Scientist: The target is the methylated-DNA-[protein]-cysteine S-methyltransferase DNA binding domain-containing protein from Agromyces.

Target sequence: MPQQHAEGFVEAVLVVVADIPPGQVATYGDVAALLGSRGARAVGQVMARSGGDVPWWRVVRAGGRPPAGHAERARQHYLDEGTPLRPASDDDGYRIDLAACRWRA

Starting nanobody, numbered sequentially: EVQLVESGGRLVRTGGSLRLSCAASGFTSNLYLYGWFRQAPGKEREVVAAIIVDEESAWHADFVKGRFTISRDNAKNTVYLQMNSLKPEDTAVYYCAAVELGYEGFVGSYWGQGTQVTVSS

Modelled complex:
């Protein structure tokens, strides 16, 4: 099913994330919706455990917040890819401008 | 430069079978994750199947389960999509994607140019 394959959800999440173009982003909920899943939290768990192998910075929190705990590392990727950012006053220091670059699969 | 070349797409009748291939070349690190996607005219792109280099770690979308099987030839850096019991709804451009992984993690994602599959009534 997934019952015929031990790790089908992990593969699905990773291949979707790998498909997000440079300069665009999706939220965790966007990825879950593309897979027919309600599980933004489950997507987050896959990204935390296995996301280092895909363009993880292109998956962002609601409101355009960069991945938790990784705002500095992610910022360099966004600059390199031309991802539109806007300033923010919280600990992350910036937001991704979702209106300008939210991925439409 | 990494290149992915899909092949095998053609016209087939409903109920027929077809095997697509995706040959990878030009990489300097490991290609560890492959996926097959499709896009029909006027429709959103869909994820069809995915495989981490180990064939036991494969996923297939519900709309193709029991009919399509992703697999890999370990010796040739080639990924396949075996498509059986084809329906007109499977008509689309199919393309493969791959992820290159280096010692520090993600290096790059690559996509092929696509191969047309047409399923006639």
């Amino acid at each position: 099913m997934p019952q015929q394959h031990a790790e089908g959800f992990v593969e699905a999440v990773l291949v979707v994330v790998a498909d997000i173009p440079p300069g665009q982003v999706a939220t965790y909920g966007d990825v879950a919706a593309l897979l027919g899943s309600r599980g933004a939290r489950a997507v987050g768990q896959v990204m935390a455990r296995s996301g280092g192998d895909v363009p993880w910075w292109r998956v962002v929190r609601a409101g355009g917040r960069p991945p938790a705990g990784h705002a500095e590392r992610a910022r360099q990727h966004y600059l390199d890819e031309g991802t539109p950012l806007r300033p923010a006053s919280d600990d992350d220091g910036y937001r991704i401008d979702l209106a300008a670059c939210r991925w439409r699969a | 430069e990494v290149q992915l070349v899909e092949s095998g797409g053609r016209l087939v009748r409903t109920g027929g079978s077809l095997r697509l291939s995706c040959a990878a070349s030009g990489f300097t690190s490991n290609l560890y994750l492959y996926g097959w996607f499709r896009q029909a005219p006027g429709k959103e792109r869909e994820v069809v199947a995915a495989i981490i280099v180990d064939e036991e770690s494969a996923w297939h979308a519900d709309f193709v389960k029991g009919r399509f099987t992703i697999s890999r030839d370990n010796a040739k850096n080639t990924v396949y999509l075996q498509m059986n019991s084809l329906k007109p709804e499977d008509t689309a451009v199919y393309y493969c994607a791959a992820v290159e992984l280096g010692y520090e993690g993600f290096v790059g994602s690559y996509w092929g140019q696509g191969t047309q599959v047409t399923v006639s009534s």

Colleague: All structures and outcomes here are computed predictions, plausible but unconfirmed by measurement.

Scientist: Is proline in place of the binder's Leu101, in CDR3, an upgrade for binding?

Colleague: The starting design, our reference, has no reliable pose, so leucine's contacts are unknown. The swap is a predicted downgrade. The pose stays uncertain, leaving no contacts to explain why.

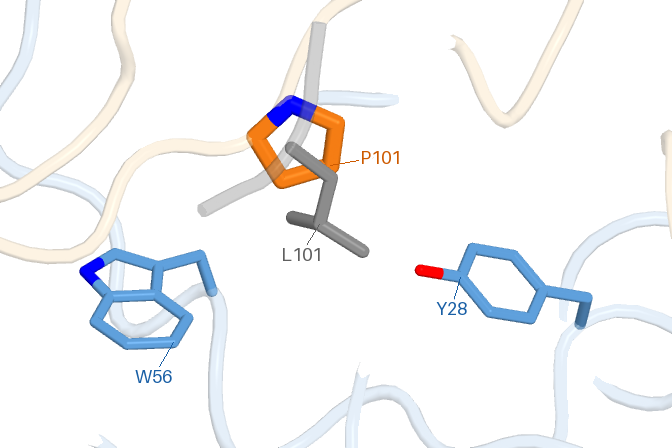
Proline in place of Leu101, overlaid near target Tyr28 and Trp56, with the old side chain gray, the new orange and target residues blue. In every panel, a dashed line is a polar contact in that particular model; only those that persist from model to model count as bonds in the text.

Scientist: Is methionine in place of Ala50, in CDR2, deleterious?

Colleague: Yes, it is predicted to be. Neither version settles convincingly on the target, so the cause is unclear.

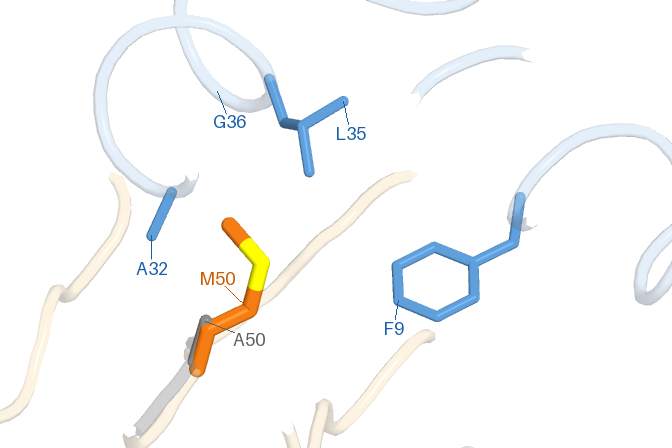
Methionine in place of Ala50, overlaid near target Phe9, Ala32 and Leu35.

Scientist: Does binding survive arginine in place of Phe106, in CDR3, intact?

Colleague: No, modelled binding weakens, again without a trustworthy pose to interpret.

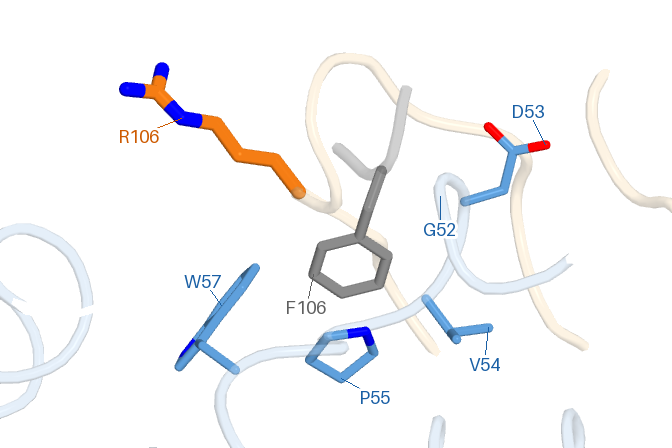
Arginine in place of Phe106, with target Asp53, Val54, Pro55 and Trp57.

Scientist: Would proline in place of that same Phe106 compromise the hold?

Colleague: Yes, the predicted hold loosens. Proline restricts a loop's backbone, but the placement is too uncertain to blame that.

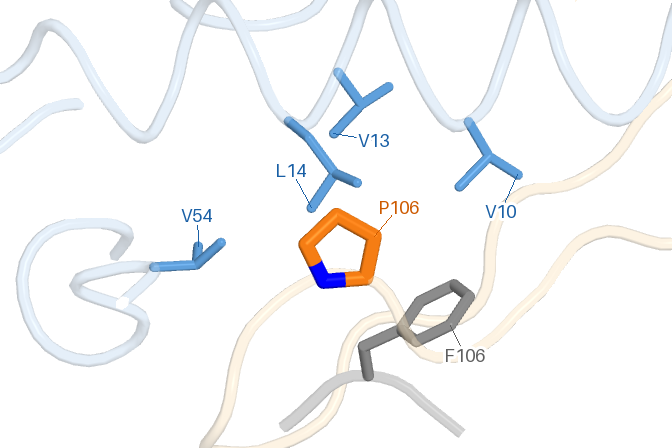
Proline in place of Phe106, overlaid near target Val10, Val13, Leu14 and Val54.

Scientist: Is asparagine in place of Ile52, in CDR2, an upgrade?

Colleague: Yes, a large predicted upgrade, and this becomes the reference. The binder now adopts a credible pose, with Asn52 against the target's helical Glu11. A polar amide probably suits that acidic neighbour better than a greasy, branched side chain.

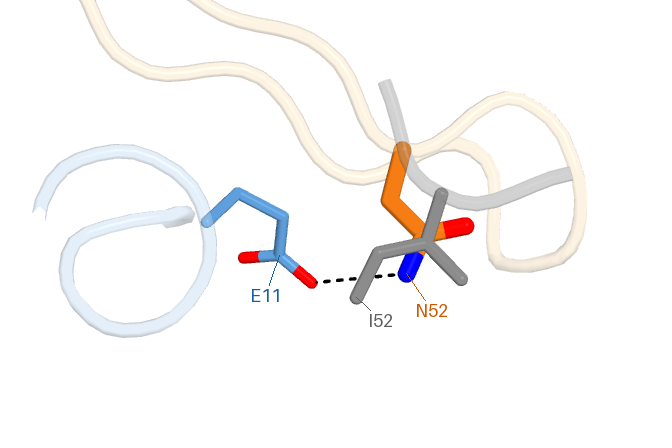
Asparagine in place of Ile52, with target Glu11.

Scientist: Nearby, the binder's Ser57 hydrogen-bonds to target Glu11. Is threonine in its place deleterious?

Colleague: No, it is computed to be advantageous, and the reference takes it on. Thr57 rests against Glu11 without the hydrogen bond, so the extra methyl may give a fit that outweighs the loss.

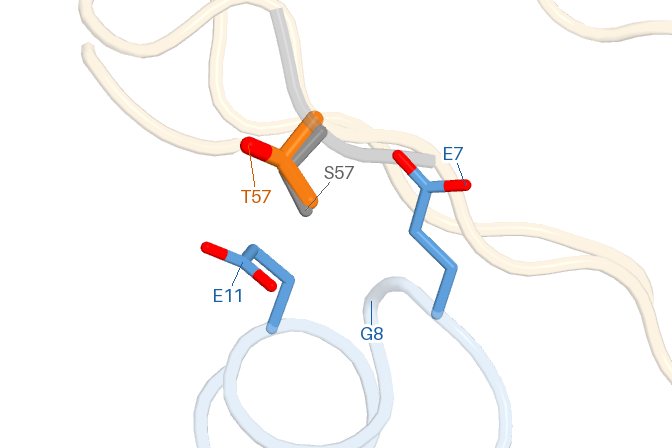
Threonine in place of Ser57, with target Glu7, Gly8 and Glu11.

Scientist: In CDR3, Phe106 touches target Ala18, Val54 and Pro55, while Val107 has no consistent partner. Does binding survive tyrosine in place of Phe106 plus leucine in place of Val107?

Colleague: Yes, and it is predicted to improve, so both join the reference. Tyr106 lies against target Asp53, Val54, Pro55 and Trp57, and its backbone hydrogen-bonds to that of target Gly52. Leu107 finds no lasting contact.

Elsewhere, binder Tyr32 meets target Asp53 and bonds to its backbone, binder Arg45 gains a backbone bond with target Ala105, and binder Val47 leaves target Leu35. The added hydrogen bonds may explain the gain, though neither swap can be credited alone.

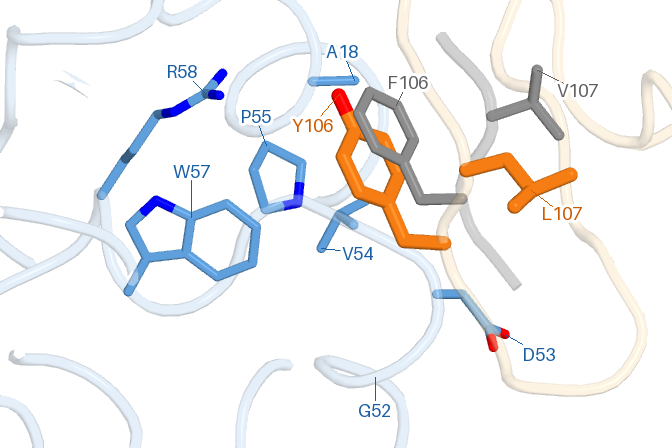
Tyrosine in place of Phe106 and leucine in place of Val107, with target Ala18, Gly52 to Pro55, and Trp57.

Scientist: Leu33, in CDR1, sits against target Glu11, Leu14 and Val15. Would tyrosine in its place compromise the hold?

Colleague: Yes, severely, in the prediction. Tyr33 trades target Val15 for contact and a hydrogen bond with target Asp53, while binder Tyr32 loses its own grip on Asp53. The larger ring probably disturbs how this loop is seated.

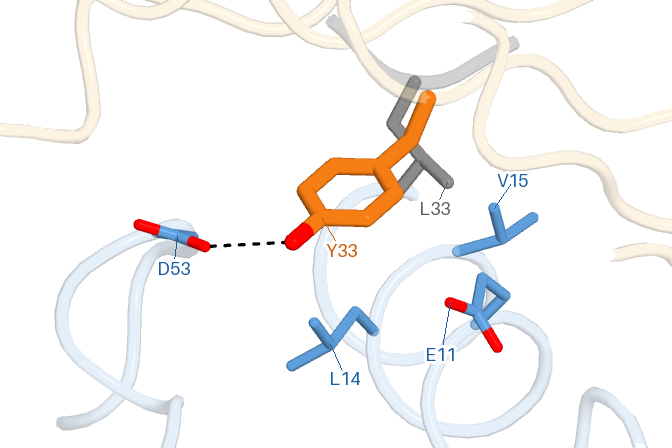
Tyrosine in place of Leu33, with target Glu11, Leu14, Val15 and Asp53.

Scientist: Is tyrosine in place of Leu33 an upgrade when paired with arginine in place of Gly108, a CDR3 residue with no regular target contact?

Colleague: No, it's a steep predicted downgrade. Tyr33 keeps leucine's partners, and Arg108 only grazes target Ala18. Despite new contacts from binder Val47, Ala50 and Trp59, its Tyr32 leaves target Asp53 and its Phe37 leaves target Asp19. Those losses may matter more.

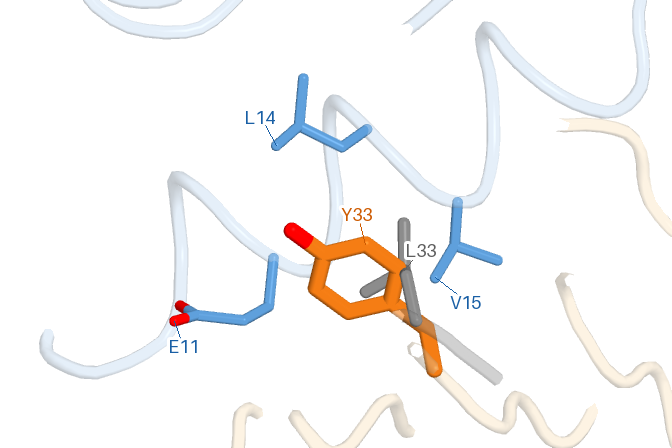
Tyrosine in place of Leu33, with target Glu11, Leu14 and Val15.

Scientist: Ser109, in CDR3, hydrogen-bonds to the backbone of target Ala18. Is alanine in its place, together with tyrosine in place of Leu33, deleterious?

Colleague: Yes, deleterious as modelled. Ala109 touches Ala18 but lacks the bonding hydroxyl. Tyr33 takes target Asp53 from binder Tyr32, and binder Glu55 approaches the like-charged target Glu11. Any of these could contribute.

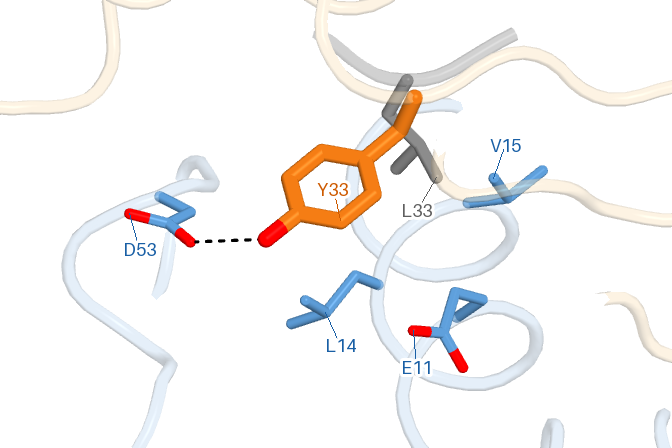
Tyrosine in place of Leu33, beside target Glu11, Leu14, Val15 and Asp53.

Scientist: In the reference, binder Leu101 leans on target Asp53. Does binding survive proline in place of Leu101 plus alanine in place of Ser109?

Colleague: No, predicted binding weakens sharply, and no dependable pose remains. Stiffening CDR3 while removing a hydrogen bond may unseat it, but the effects can't be separated.

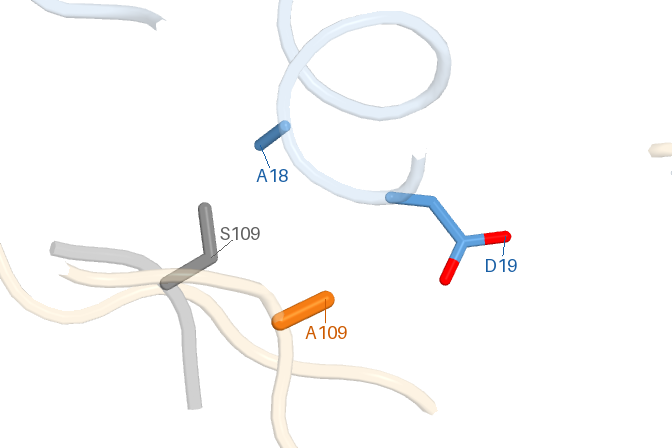
Alanine in place of Ser109, with target Ala18 and Asp19.

Scientist: Would arginine in place of the binder's Gly108, on its own, compromise the hold?

Colleague: Yes, the expected hold is far weaker. Like glycine, arginine makes no stable target contact. Binder Leu107 reaches target Asp53 and Val54, and binder Val47 regains target Leu35, but the binder's Tyr32 and Phe37 lose target Asp53 and Asp19 respectively. Glycine may permit a loop shape that supports those contacts.

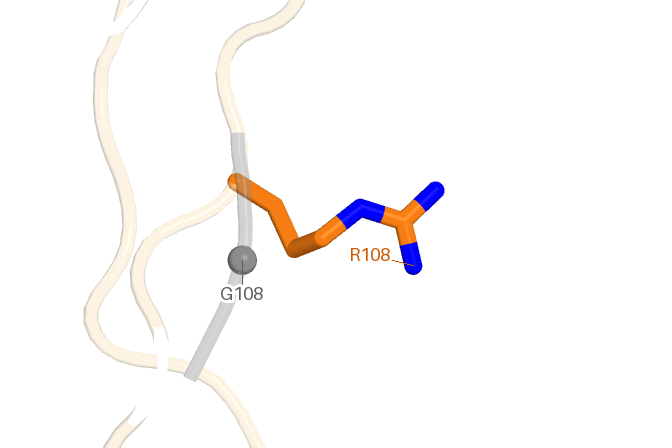
Arginine in place of Gly108, with no target residue near enough to draw.

Scientist: Trp59, in CDR2, covers target Gly8, Ala12 and Leu35. Is phenylalanine in its place an upgrade?

Colleague: No, it's a predicted sideways move, and the reference keeps tryptophan. Phe59 retains Gly8 and Ala12 but misses Leu35, while binder Thr57 switches to hydrogen-bonding with target Glu11. A smaller aromatic ring seems sufficient against this helix.

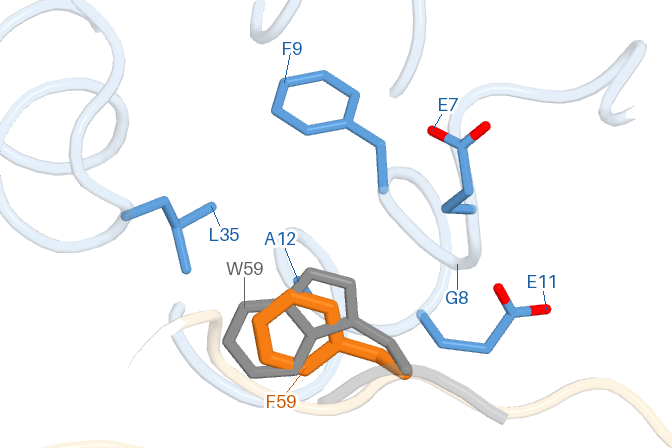
Phenylalanine in place of Trp59, with target Gly8, Glu11, Ala12 and Leu35.

Scientist: Binder Thr57 rests on target Glu11. Is asparagine in place of Thr57, with arginine in place of Trp59, deleterious?

Colleague: Yes, strongly so by computation, and the pose becomes uncertain. A charged chain may be a poor cover for target Ala12 and Leu35, though either swap could be responsible.

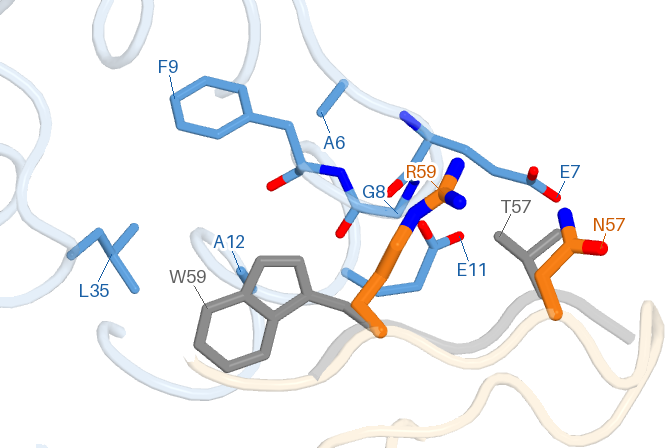
Asparagine in place of Thr57 and arginine in place of Trp59, laid onto the earlier pose near target Gly8, Glu11, Ala12 and Leu35.

Scientist: Tyr34, in CDR1, just brushes target Val15. Does binding survive leucine in its place, plus aspartate in place of Ser109, the partner of target Ala18?

Colleague: No, modelled binding falls steeply, with no clear placement. Aspartate cannot donate serine's hydrogen bond and might be repelled by target Asp19. Losing the tyrosine ring could also matter.

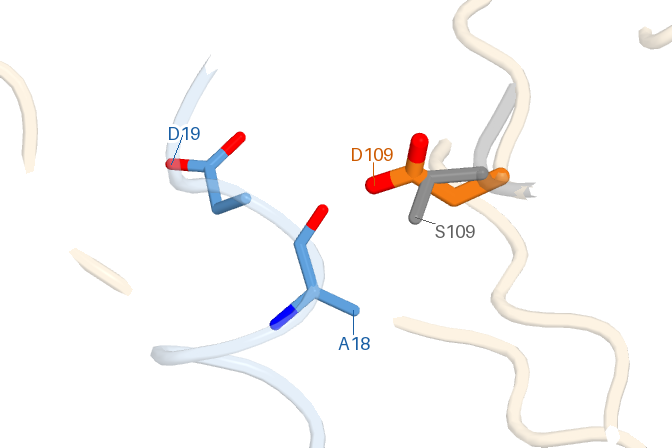
Aspartate in place of Ser109, laid onto the earlier pose near target Ala18 and Asp19.

Scientist: The binder's Val53, in CDR2, has no persistent target contact. Would alanine in its place, with tyrosine in place of Leu33, compromise the hold?

Colleague: Yes, this candidate is predicted to hold less well. Tyr33 gives up target Val15 and bonds to target Asp53. Binder Tyr32 loses Asp53, as in every candidate carrying Tyr33, which suggests a shared cause.

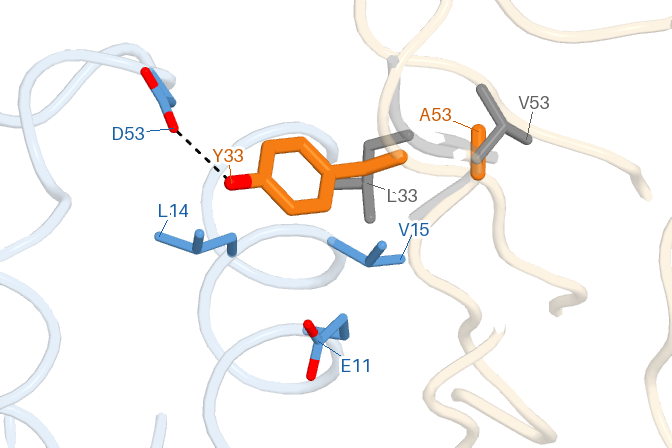
Tyrosine in place of Leu33 and alanine in place of Val53, with target Glu11, Leu14, Val15 and Asp53.

Scientist: Is valine in place of Leu33, with asparagine in place of Tyr106, an upgrade? The old residues cover the target's Leu14 and Pro55 patches respectively.

Colleague: No, it's a large computed downgrade. Val33 reaches only target Glu11, and Asn106 merely skims target Trp57 and His77. Binder Leu101 leaves target Asp53, binder Tyr32 shifts its bond to that residue's side chain, and binder Glu55 nears target Glu11. Although binder Val99 gains target Val54, the smaller side chains probably surrender too much nonpolar contact.

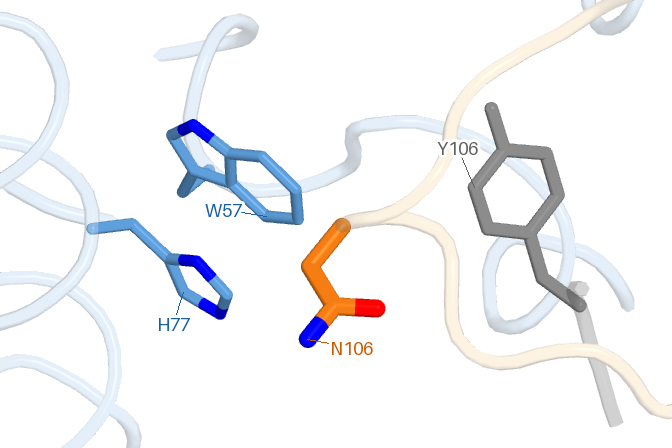
Asparagine in place of Tyr106, overlaid near target Trp57 and His77.

Scientist: CDR3's Val99 and Ser109 both meet target Ala18. Is leucine in place of Val99, with aspartate in place of Ser109, deleterious?

Colleague: Yes, the predicted harm is large, and the pose is no longer reliable. Crowding at Ala18 or added negative charge near target Asp19 could explain it, but neither swap is isolated.

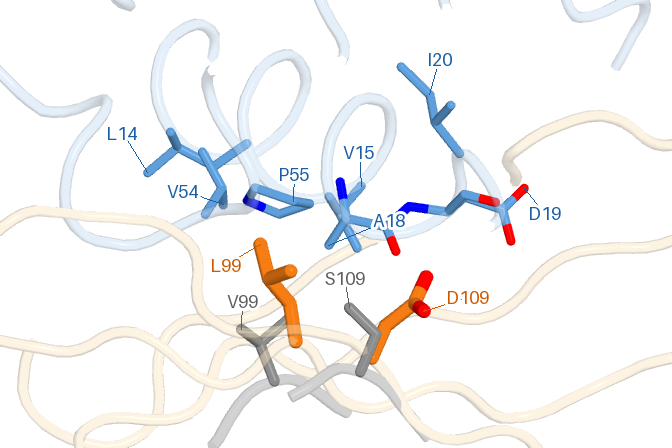
Leucine in place of Val99 and aspartate in place of Ser109, laid onto the earlier pose near target Val15, Ala18, Asp19 and Val54.

Scientist: Which design is best overall?

Colleague: The reference carrying Asn52, Thr57, Tyr106 and Leu107. It is predicted to bind far better than the start, with a confidently modelled interface.

Its sequence: EVQLVESGGRLVRTGGSLRLSCAASGFTSNLYLYGWFRQAPGKEREVVAAINVDEETAWHADFVKGRFTISRDNAKNTVYLQMNSLKPEDTAVYYCAAVELGYEGYLGSYWGQGTQVTVSS

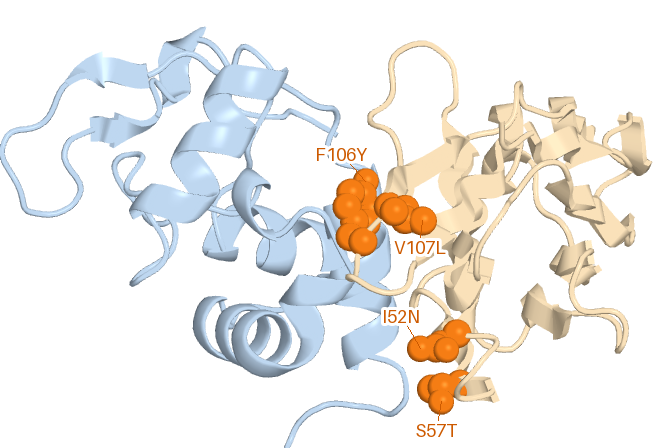
The final complex, with the target pale blue, the binder pale orange and side chains differing from the start as orange spheres.

Scientist: What does this target want from a binder?

Colleague: The predictions favor small, neutral polar side chains at binder positions 52 and 57 beside target Glu11, with Asn52 hydrogen-bonding to it in the final design. Along the same helix, they favor leucine at binder position 33, an aromatic ring at 59 and serine at 109. Target Asp19 is held by the binder's framework, through a salt bridge from Arg45, a hydrogen bond from Trp111 and contact with Phe37. Around target Asp53, they favor the binder's Tyr32, Leu101 and Tyr106, the last introduced alongside Leu107.

They disfavor tyrosine at binder position 33 and arginine at 108, even where these bring new contacts. Proline at 101 and nonaromatic residues at 106 also fare poorly. Paired swaps suggest, less firmly, avoiding arginine at 59 and an acidic side chain at 109, next to the target's own Asp19.